Designing a minibinder against a putative pterin-4-alpha-carbinolamine dehydratase

A tryptophan on a helix is the most distinctive residue of this site, with alanines and leucines nearby and charged side chains around them. The target is a putative pterin-4-alpha-carbinolamine dehydratase from Gammaproteobacteria, and the binder is a helical protein of 66 residues.

Target sequence: MTDLADRKCKNCEKDAIALNQNEIKSFLNSVNAEWQLVENGKSIKRAFKFPVYSRTIAFVNAVAWIATEEAHHPEMTIGYNYCEVSYSTHSINALTENDFICAAKIDLLVN

Starting binder: MDEKERFEELIELFKKYQRELNDDGNEGLLIIAETILEDADDEDIDDFEWLLERIIRLMERRLRRN

Modelled complex:
């Protein structure tokens, strides 16, 4: 679990397997504590705050880069000084390992 | 070193690693970075330099595992 950010998202979203509660709990311990389980356990979400718009947009572009590299894309809500990133595996309306791999990579952008 | 020169060096390093990762489809960040280099104030360069350094670290982690 310590190397979650080093993993590659799996390219099998149509055949994706939903994580069970124990797996979700374990993965949540491997990402930043600010990631919150939401939508009855079907999504994770973290809000990121920045001092200025240009820093916010730089972060947004870095997240977009990660999402494109992994072929696994978040929903983002972007304001002047914040970005809220939400991950779920939409094809199965549940969480998969890919959601947490991407969360871990995003954590490294701000550490 | 001039801040603009440092940013140019990071862009070239990003290009190098993108080729080594063989990911031609992920060019959006490069287009933005080159636009920033051409037109932006020093503040915008600093913010995108911060970004590029972190992306380069992620690329290096992936290359070490391959």
């Amino acid at each position: 679990m310590t190397d979650l950010a080093d993993r590659k998202c799996k390219n099998c979203e149509k055949d994706a397997i939903a994580l069970n509660q124990n797996e979700i709990k374990s993965f949540l311990n491997s990402v930043n504590a600010e990631w919150q389980l939401v939508e009855n356990g079907k999504s994770i979400k973290r809000a990121f705050k920045f001092p200025v718009y240009s820093r916010t947009i730089a972060f947004v572009n870095a997240v977009a880069w990660i999402a494109t590299e992994e072929a696994h894309h978040p929903e983002m809500t972007i304001g002047y000084n914040y970005c809220e990133v939400s991950y779920s595996t939409h094809s199965i309306n549940a969480l998969t390992e890919n959601d947490f791999i991407c969360a871990a990579k995003i954590d490294l952008l701000v550490n | 070193m001039d801040e603009k020169e440092r940013f140019e060096e990071l862009i070239e390093l990003f290009k190098k690693y993108q080729r080594e990762l063989n990911d031609d489809g992920n060019e959006g960040l490069l287009i933005i970075a080159e636009t920033i280099l051409e037109d932006a104030d020093d503040e915008d360069i600093d913010d995108f330099e911060w970004l590029l350094e972190r992306i380069i670290r992620l690329m290096e982690r992936r290359l070490r595992r391959n």

All structures and effects on binding described here are computed, not measured. Each step mutates the current lead, meaning the best binder so far, and is judged against it.

Step 1 is L29W+D44N+L58I, on the binder's second and third helices. The starting design has no reliable placement on the target, so the old residues have no contacts to assign. Predicted binding is reduced, and the mutations are dropped. The variant cannot be placed either, leaving the cause unknown.

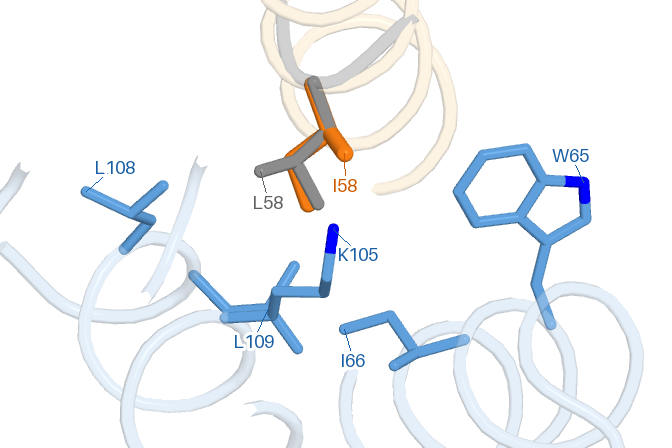
L58I, with the old side chain in gray, the new in orange, and target residues including Trp65, Ile66 and Leu109 in blue. Throughout, dashed lines are the polar contacts of just the one model drawn; the discussion ignores those that don't recur across predictions.

Step 2, D47S, changes a third-helix aspartate whose contacts are likewise undefined. The modelled interaction gets stronger, and this becomes the current lead. The binder now docks convincingly, with its Ser47 against target Ser54 and Arg55, hydrogen-bonding to the former and to the backbone of the latter. A small neutral hydroxyl probably suits this close approach better than a carboxylate.

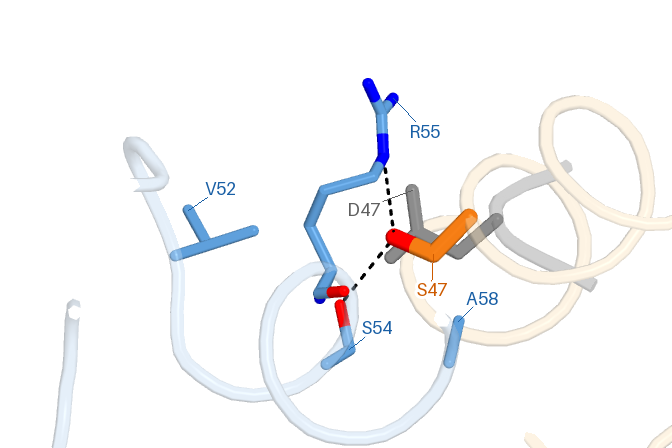
D47S beside target Ser54 and Arg55.

Step 3 is L51Q+R61K+R65Q. On the binder's third helix, Leu51 covers target Ala58 and Ala62, Arg61 pairs with target Asp6 and touches Leu108, and Arg65 rests against target Asp6. Predicted binding is sharply reduced, and the set is discarded. The docking becomes uncertain again; a polar glutamine facing two alanines is a plausible cause, though it is not tested alone.

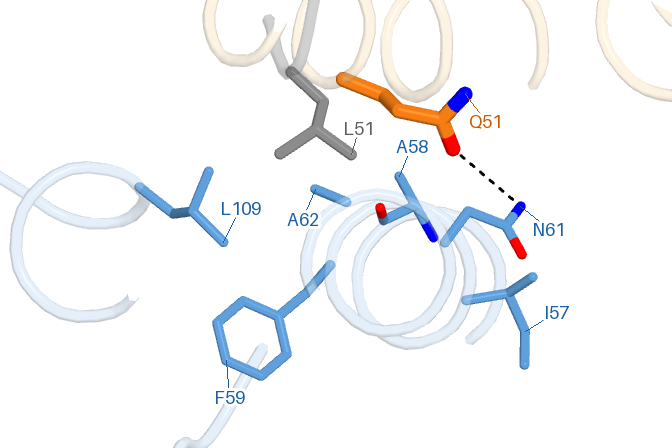
L51Q with target Ala58, Phe59 and Ala62.

In step 4, L29F+F48M, binder Leu29 starts against target Trp65 and binder Phe48 against target Ala58. The pair is predicted to impair binding and is not kept. With no dependable placement for the variant, neither mutation can be singled out.

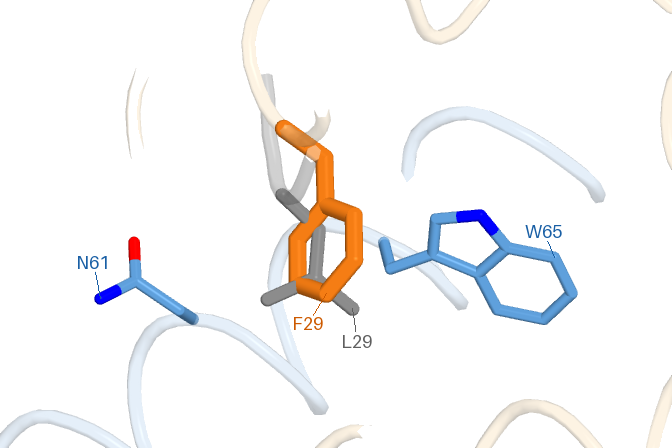
L29F near target Asn61 and Trp65.

Step 5 is L51I+I55M+R65A. Binder Leu51 lies over the two target alanines, Ile55 meets target Ala62, Trp65 and Leu109, and Arg65 touches target Asp6. Predicted binding is essentially unchanged, so the current lead stays. Binder Ile51 adds target Phe59 and Leu109, while Met55 gives up that leucine and Ala65 makes no lasting contact. Gains and losses may cancel.

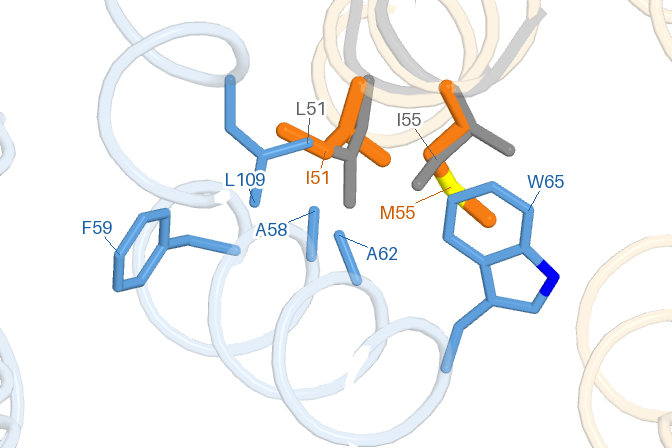
L51I+I55M facing target Phe59, Ala62, Trp65 and Leu109.

Step 6, D46R+R54K, replaces binder Asp46, salt-bridged to target Arg55, and binder Arg54, which lies against target Leu109 and hydrogen-bonds to its backbone. The modelled interaction hardly moves, and neither is retained. Both polar links disappear, but new contacts elsewhere, including binder Leu58 with target Lys105, may compensate.

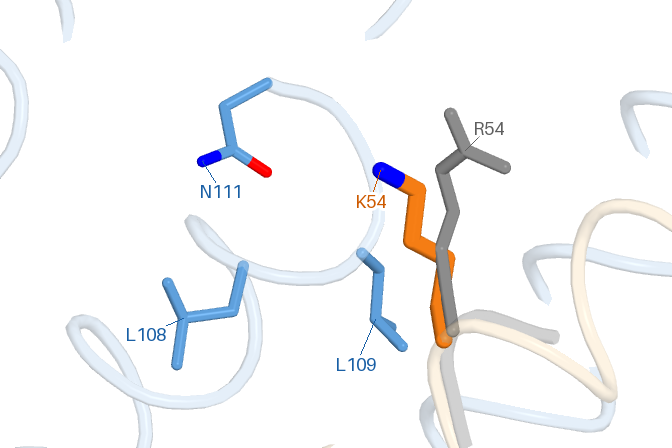
R54K beside target Leu108, Leu109 and Asn111.

Step 7 is D44E+R62Y. Binder Asp44 only grazes target Ser54, while binder Arg62 pairs with target Glu70 but sits near the target's positive Lys8 and Lys105. Predicted binding is greatly improved, and both mutations carry forward. Binder Tyr62 nestles among target Trp65, Glu69, Glu70 and Lys105, hydrogen-bonding to Glu70. Since binder Glu44 remains peripheral, the likelier contributor is the tyrosine, which adds packing and removes charge repulsion.

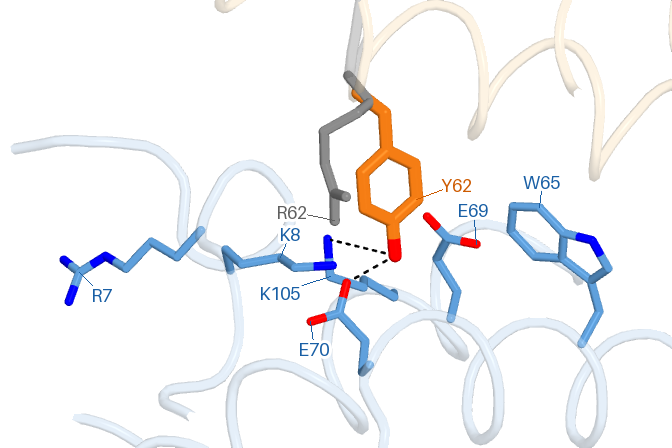
R62Y among target Lys8, Trp65, Glu69, Glu70 and Lys105.

Step 8, R54M+R57L, alters binder Arg54, bonded to the backbone of target Leu109, and binder Arg57, which has no persistent partner. The modelled interaction gets weaker, and the current lead stands. Methionine still touches that leucine but cannot donate the hydrogen bond. That may matter, although lysine also lost the bond in step 6 without a net cost.

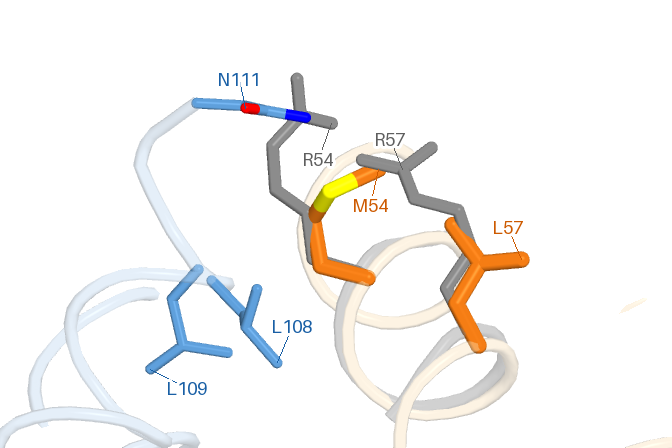
R54M+R57L near target Leu108 and Leu109.

Step 9 is L29F+E43V+R54A. Binder Leu29 touches target Trp65, Glu43 lies against target Val52 and hydrogen-bonds to Ser54, and Arg54 holds the target's Leu109 backbone. The combination is predicted to impair binding severely and is rejected. Binder Phe29 spreads over target Asn61, Ala62 and Trp65, but Val43 scarcely reaches the target and both hydrogen bonds vanish. Losing two polar anchors together may outweigh any added packing.

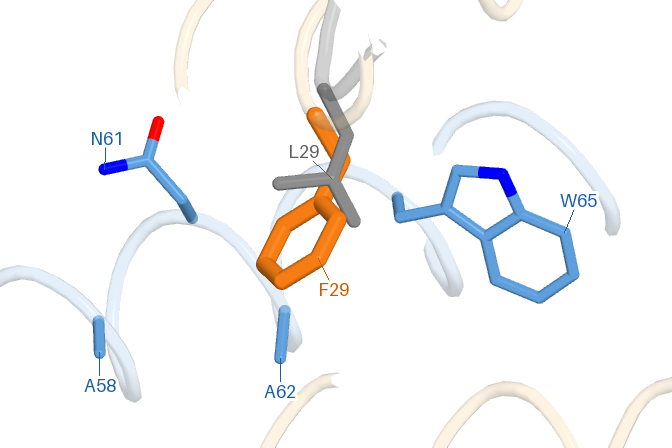
L29F with target Asn61, Ala62 and Trp65.

Step 10, L29V+I55V, shortens two binder residues touching target Trp65, the second also meeting Ala62 and Leu109. Predicted binding stays about level, and the valines are not adopted. Both still reach the tryptophan, perhaps explaining the tolerance. A salt bridge from binder Arg64 to target Asp6 disappears here, as in the previous two steps, so its loss alone is unlikely to explain those setbacks.

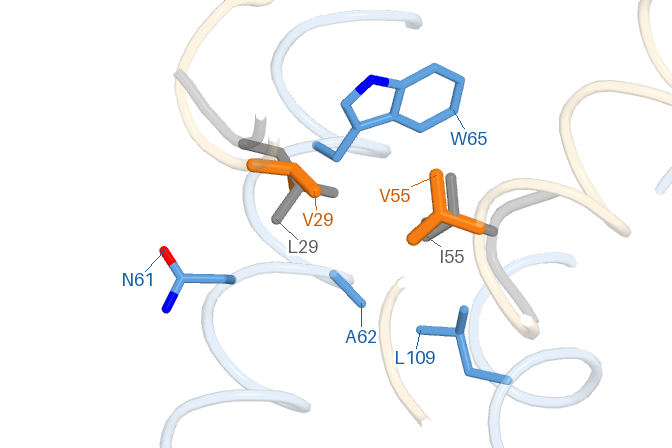
L29V+I55V around target Ala62 and Trp65.

Step 11 is N26Y+W50Y. Asn26, in the binder loop between the first two helices, touches target Trp65 and Thr68 and hydrogen-bonds to the Trp65 backbone and Glu69. Binder Trp50 leans on target Arg55. Predicted binding is reduced, so the pair is dropped. Binder Tyr26 bonds to target Asn61 instead, and although Tyr50 still meets target Arg55, that arginine loses its polar links to binder Asp46 and Ser47. Either disturbance could be responsible.

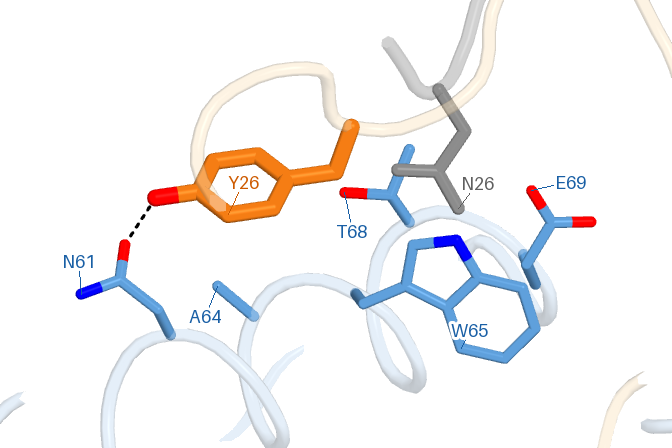
N26Y beside target Asn61, Trp65, Thr68 and Glu69.

Step 12, D23R, reverses a binder loop charge that sits against the similarly negative target Glu69. The modelled interaction is about as strong as before, and the current lead remains. The arginine forms a salt bridge and a backbone hydrogen bond with that glutamate. Perhaps the cost of ordering and desolvating a long side chain offsets them.

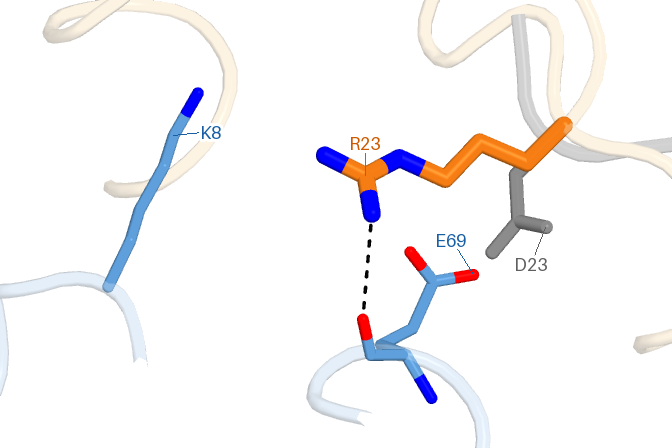
D23R with target Lys8 and Glu69.

Step 13 is I55M+R65A. Binder Ile55 contacts target Ala62, Trp65 and Leu109, while binder Arg65 now has no stable partner. The pair is predicted to improve binding and joins the current lead. Binder Met55 keeps target Ala62 and Trp65, and binder Ala65 just brushes target Asp6. These contacts do not explain the gain. Both mutations were part of the neutral step 5, so context seems to matter.

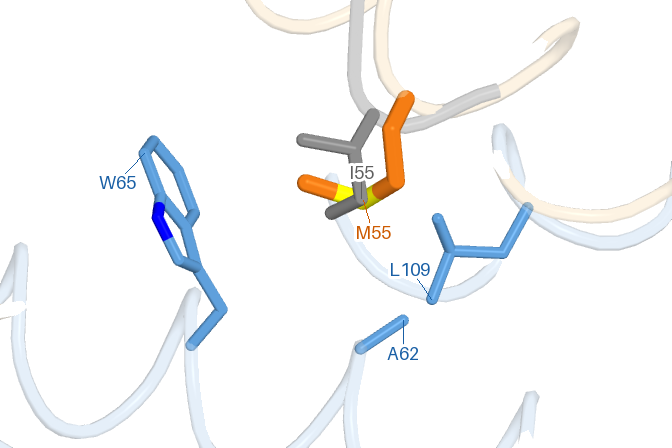
I55M facing target Ala62, Trp65 and Leu109.

In step 14, D23S+F48Y+L51I, binder Asp23 starts beside target Glu69, Phe48 on target Ala58, and Leu51 on target Ala58 and Ala62. The modelled interaction gets stronger, and all three are kept. Binder Ser23 replaces repulsion with a hydrogen bond to target Glu69, Tyr48 adds one to target Asn61, and Ile51 extends to target Phe59 and Leu109. Each is chemically sensible, but their contributions cannot be separated.

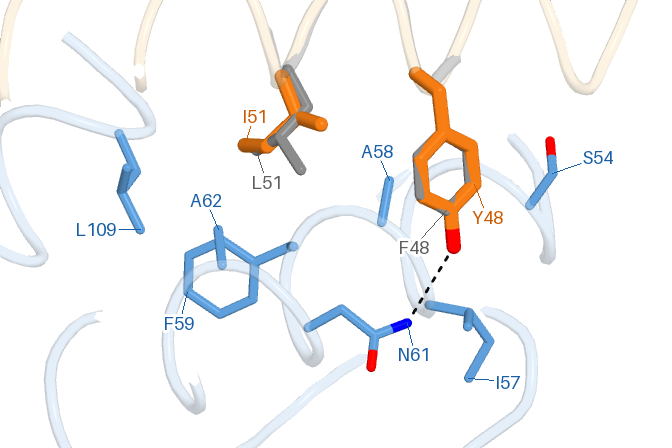
F48Y+L51I with target Ala58, Phe59, Asn61 and Leu109.

Step 15, G25A, adds a methyl group to a binder loop glycine that skims target Thr68. Predicted binding is effectively unchanged, and glycine stays. The alanine finds no regular partner, suggesting that the methyl has little to do.

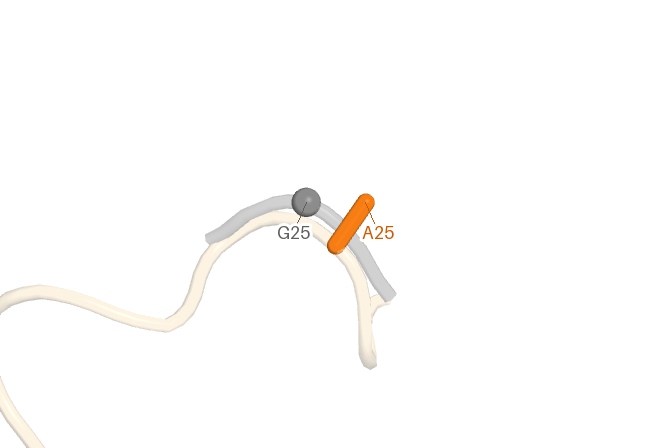
G25A, with no target residue close enough to be drawn.

Step 16 is G25A+N26S+N66Q. Binder Gly25 skims target Thr68, Asn26 touches target Trp65 and Thr68 and bonds to the tryptophan's backbone, and the binder's terminal Asn66 is unengaged. The modelled interaction gets much weaker, and the set is discarded. Binder Ala25 now meets target Thr68 and Glu69, but Ser26 loses the hydrogen bond, and binder Phe14 and Leu21 leave the tryptophan. With G25A neutral alone and binder Gln66 still unengaged, the shorter serine is the likeliest cause.

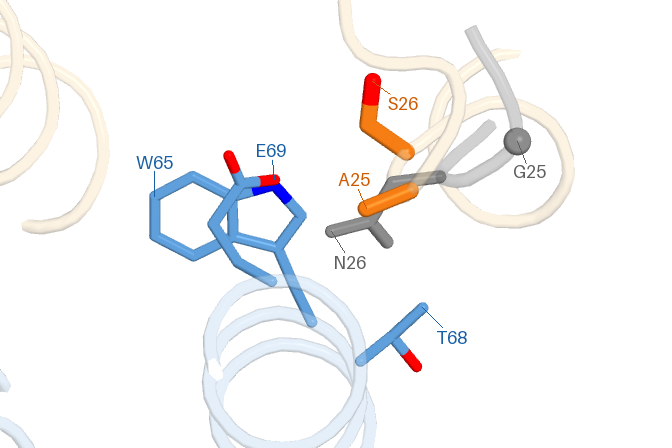
G25A+N26S near target Trp65, Thr68 and Glu69.

Step 17, D46E+M59I, changes binder Asp46, paired with target Arg55, and binder Met59, resting on target Trp65. Predicted binding is greatly reduced, and neither carries forward. The longer glutamate loses the salt bridge. Isoleucine still touches the tryptophan, but binder Gln18 and Leu21 lose their hold on it. Since step 6 tolerated losing that bridge, branching at position 59 may be the larger problem.

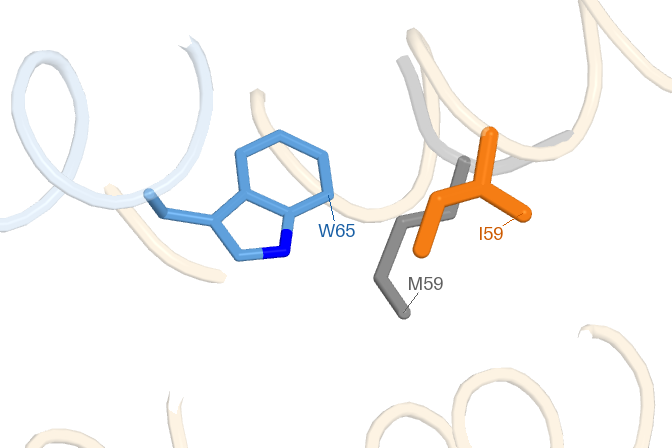
M59I beside target Trp65.

Step 18, Y62L, replaces the binder tyrosine lying among target Trp65, Glu69, Glu70 and Lys105. This mutation is predicted to impair binding, so tyrosine stays. Leucine makes only glancing contact with target Ala5 and Lys105, and the hydrogen bond to Glu70 is gone. Hydrophobicity alone appears insufficient here without the ring's reach and hydroxyl.

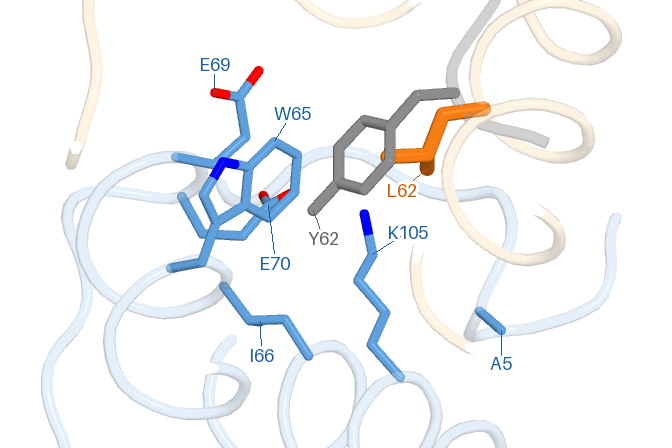
Y62L among target Ala5, Trp65, Glu70 and Lys105.

The best design is the one from step 14, carrying D23S+D44E+D47S+F48Y+L51I+I55M+R62Y+R65A. Its predicted binding is greatly improved over the start, and its interface is modelled with confidence.

Final binder: MDEKERFEELIELFKKYQRELNSDGNEGLLIIAETILEDADDEEIDSYEWILERMIRLMERYLRAN

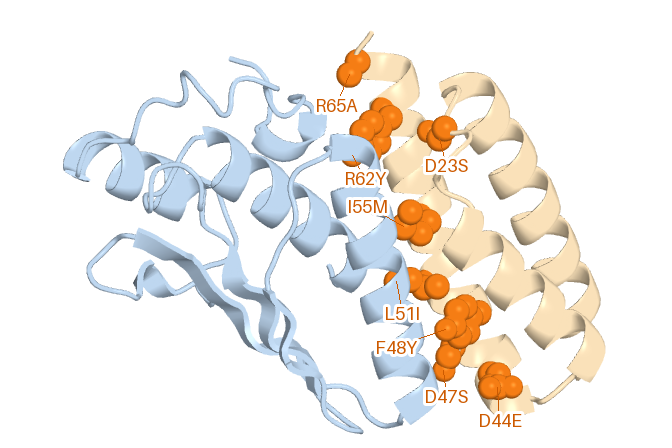
The whole final complex, with the target pale blue, the binder pale orange and side chains that differ from the start as orange spheres.

The predictions favor a binder that surrounds target Trp65. Binder Phe14, Leu21, Met55 and Met59 supply nonpolar packing, Gln18 offers a hydrogen bond, and Asn26 reaches the tryptophan's backbone. The best-isolated preferences are a small hydroxyl at binder position 47, against target Ser54 and Arg55, and tyrosine at position 62, bridging target Trp65 and Glu70.

Between these anchors, the favored design puts an aliphatic residue at binder position 51 over the target alanines, with tyrosine at 48 reaching target Asn61. Around the rim it keeps polar links from binder Ser23, Glu43, Asp46, Arg54 and Arg61. The changes to avoid are aspartate at binder position 47 and leucine at 62 and, less certainly because they came with other mutations, a polar residue at 51, bulky aromatics at 29, isoleucine at 59 and replacements for Asn26. An extra salt bridge on the rim does not by itself ensure stronger predicted binding.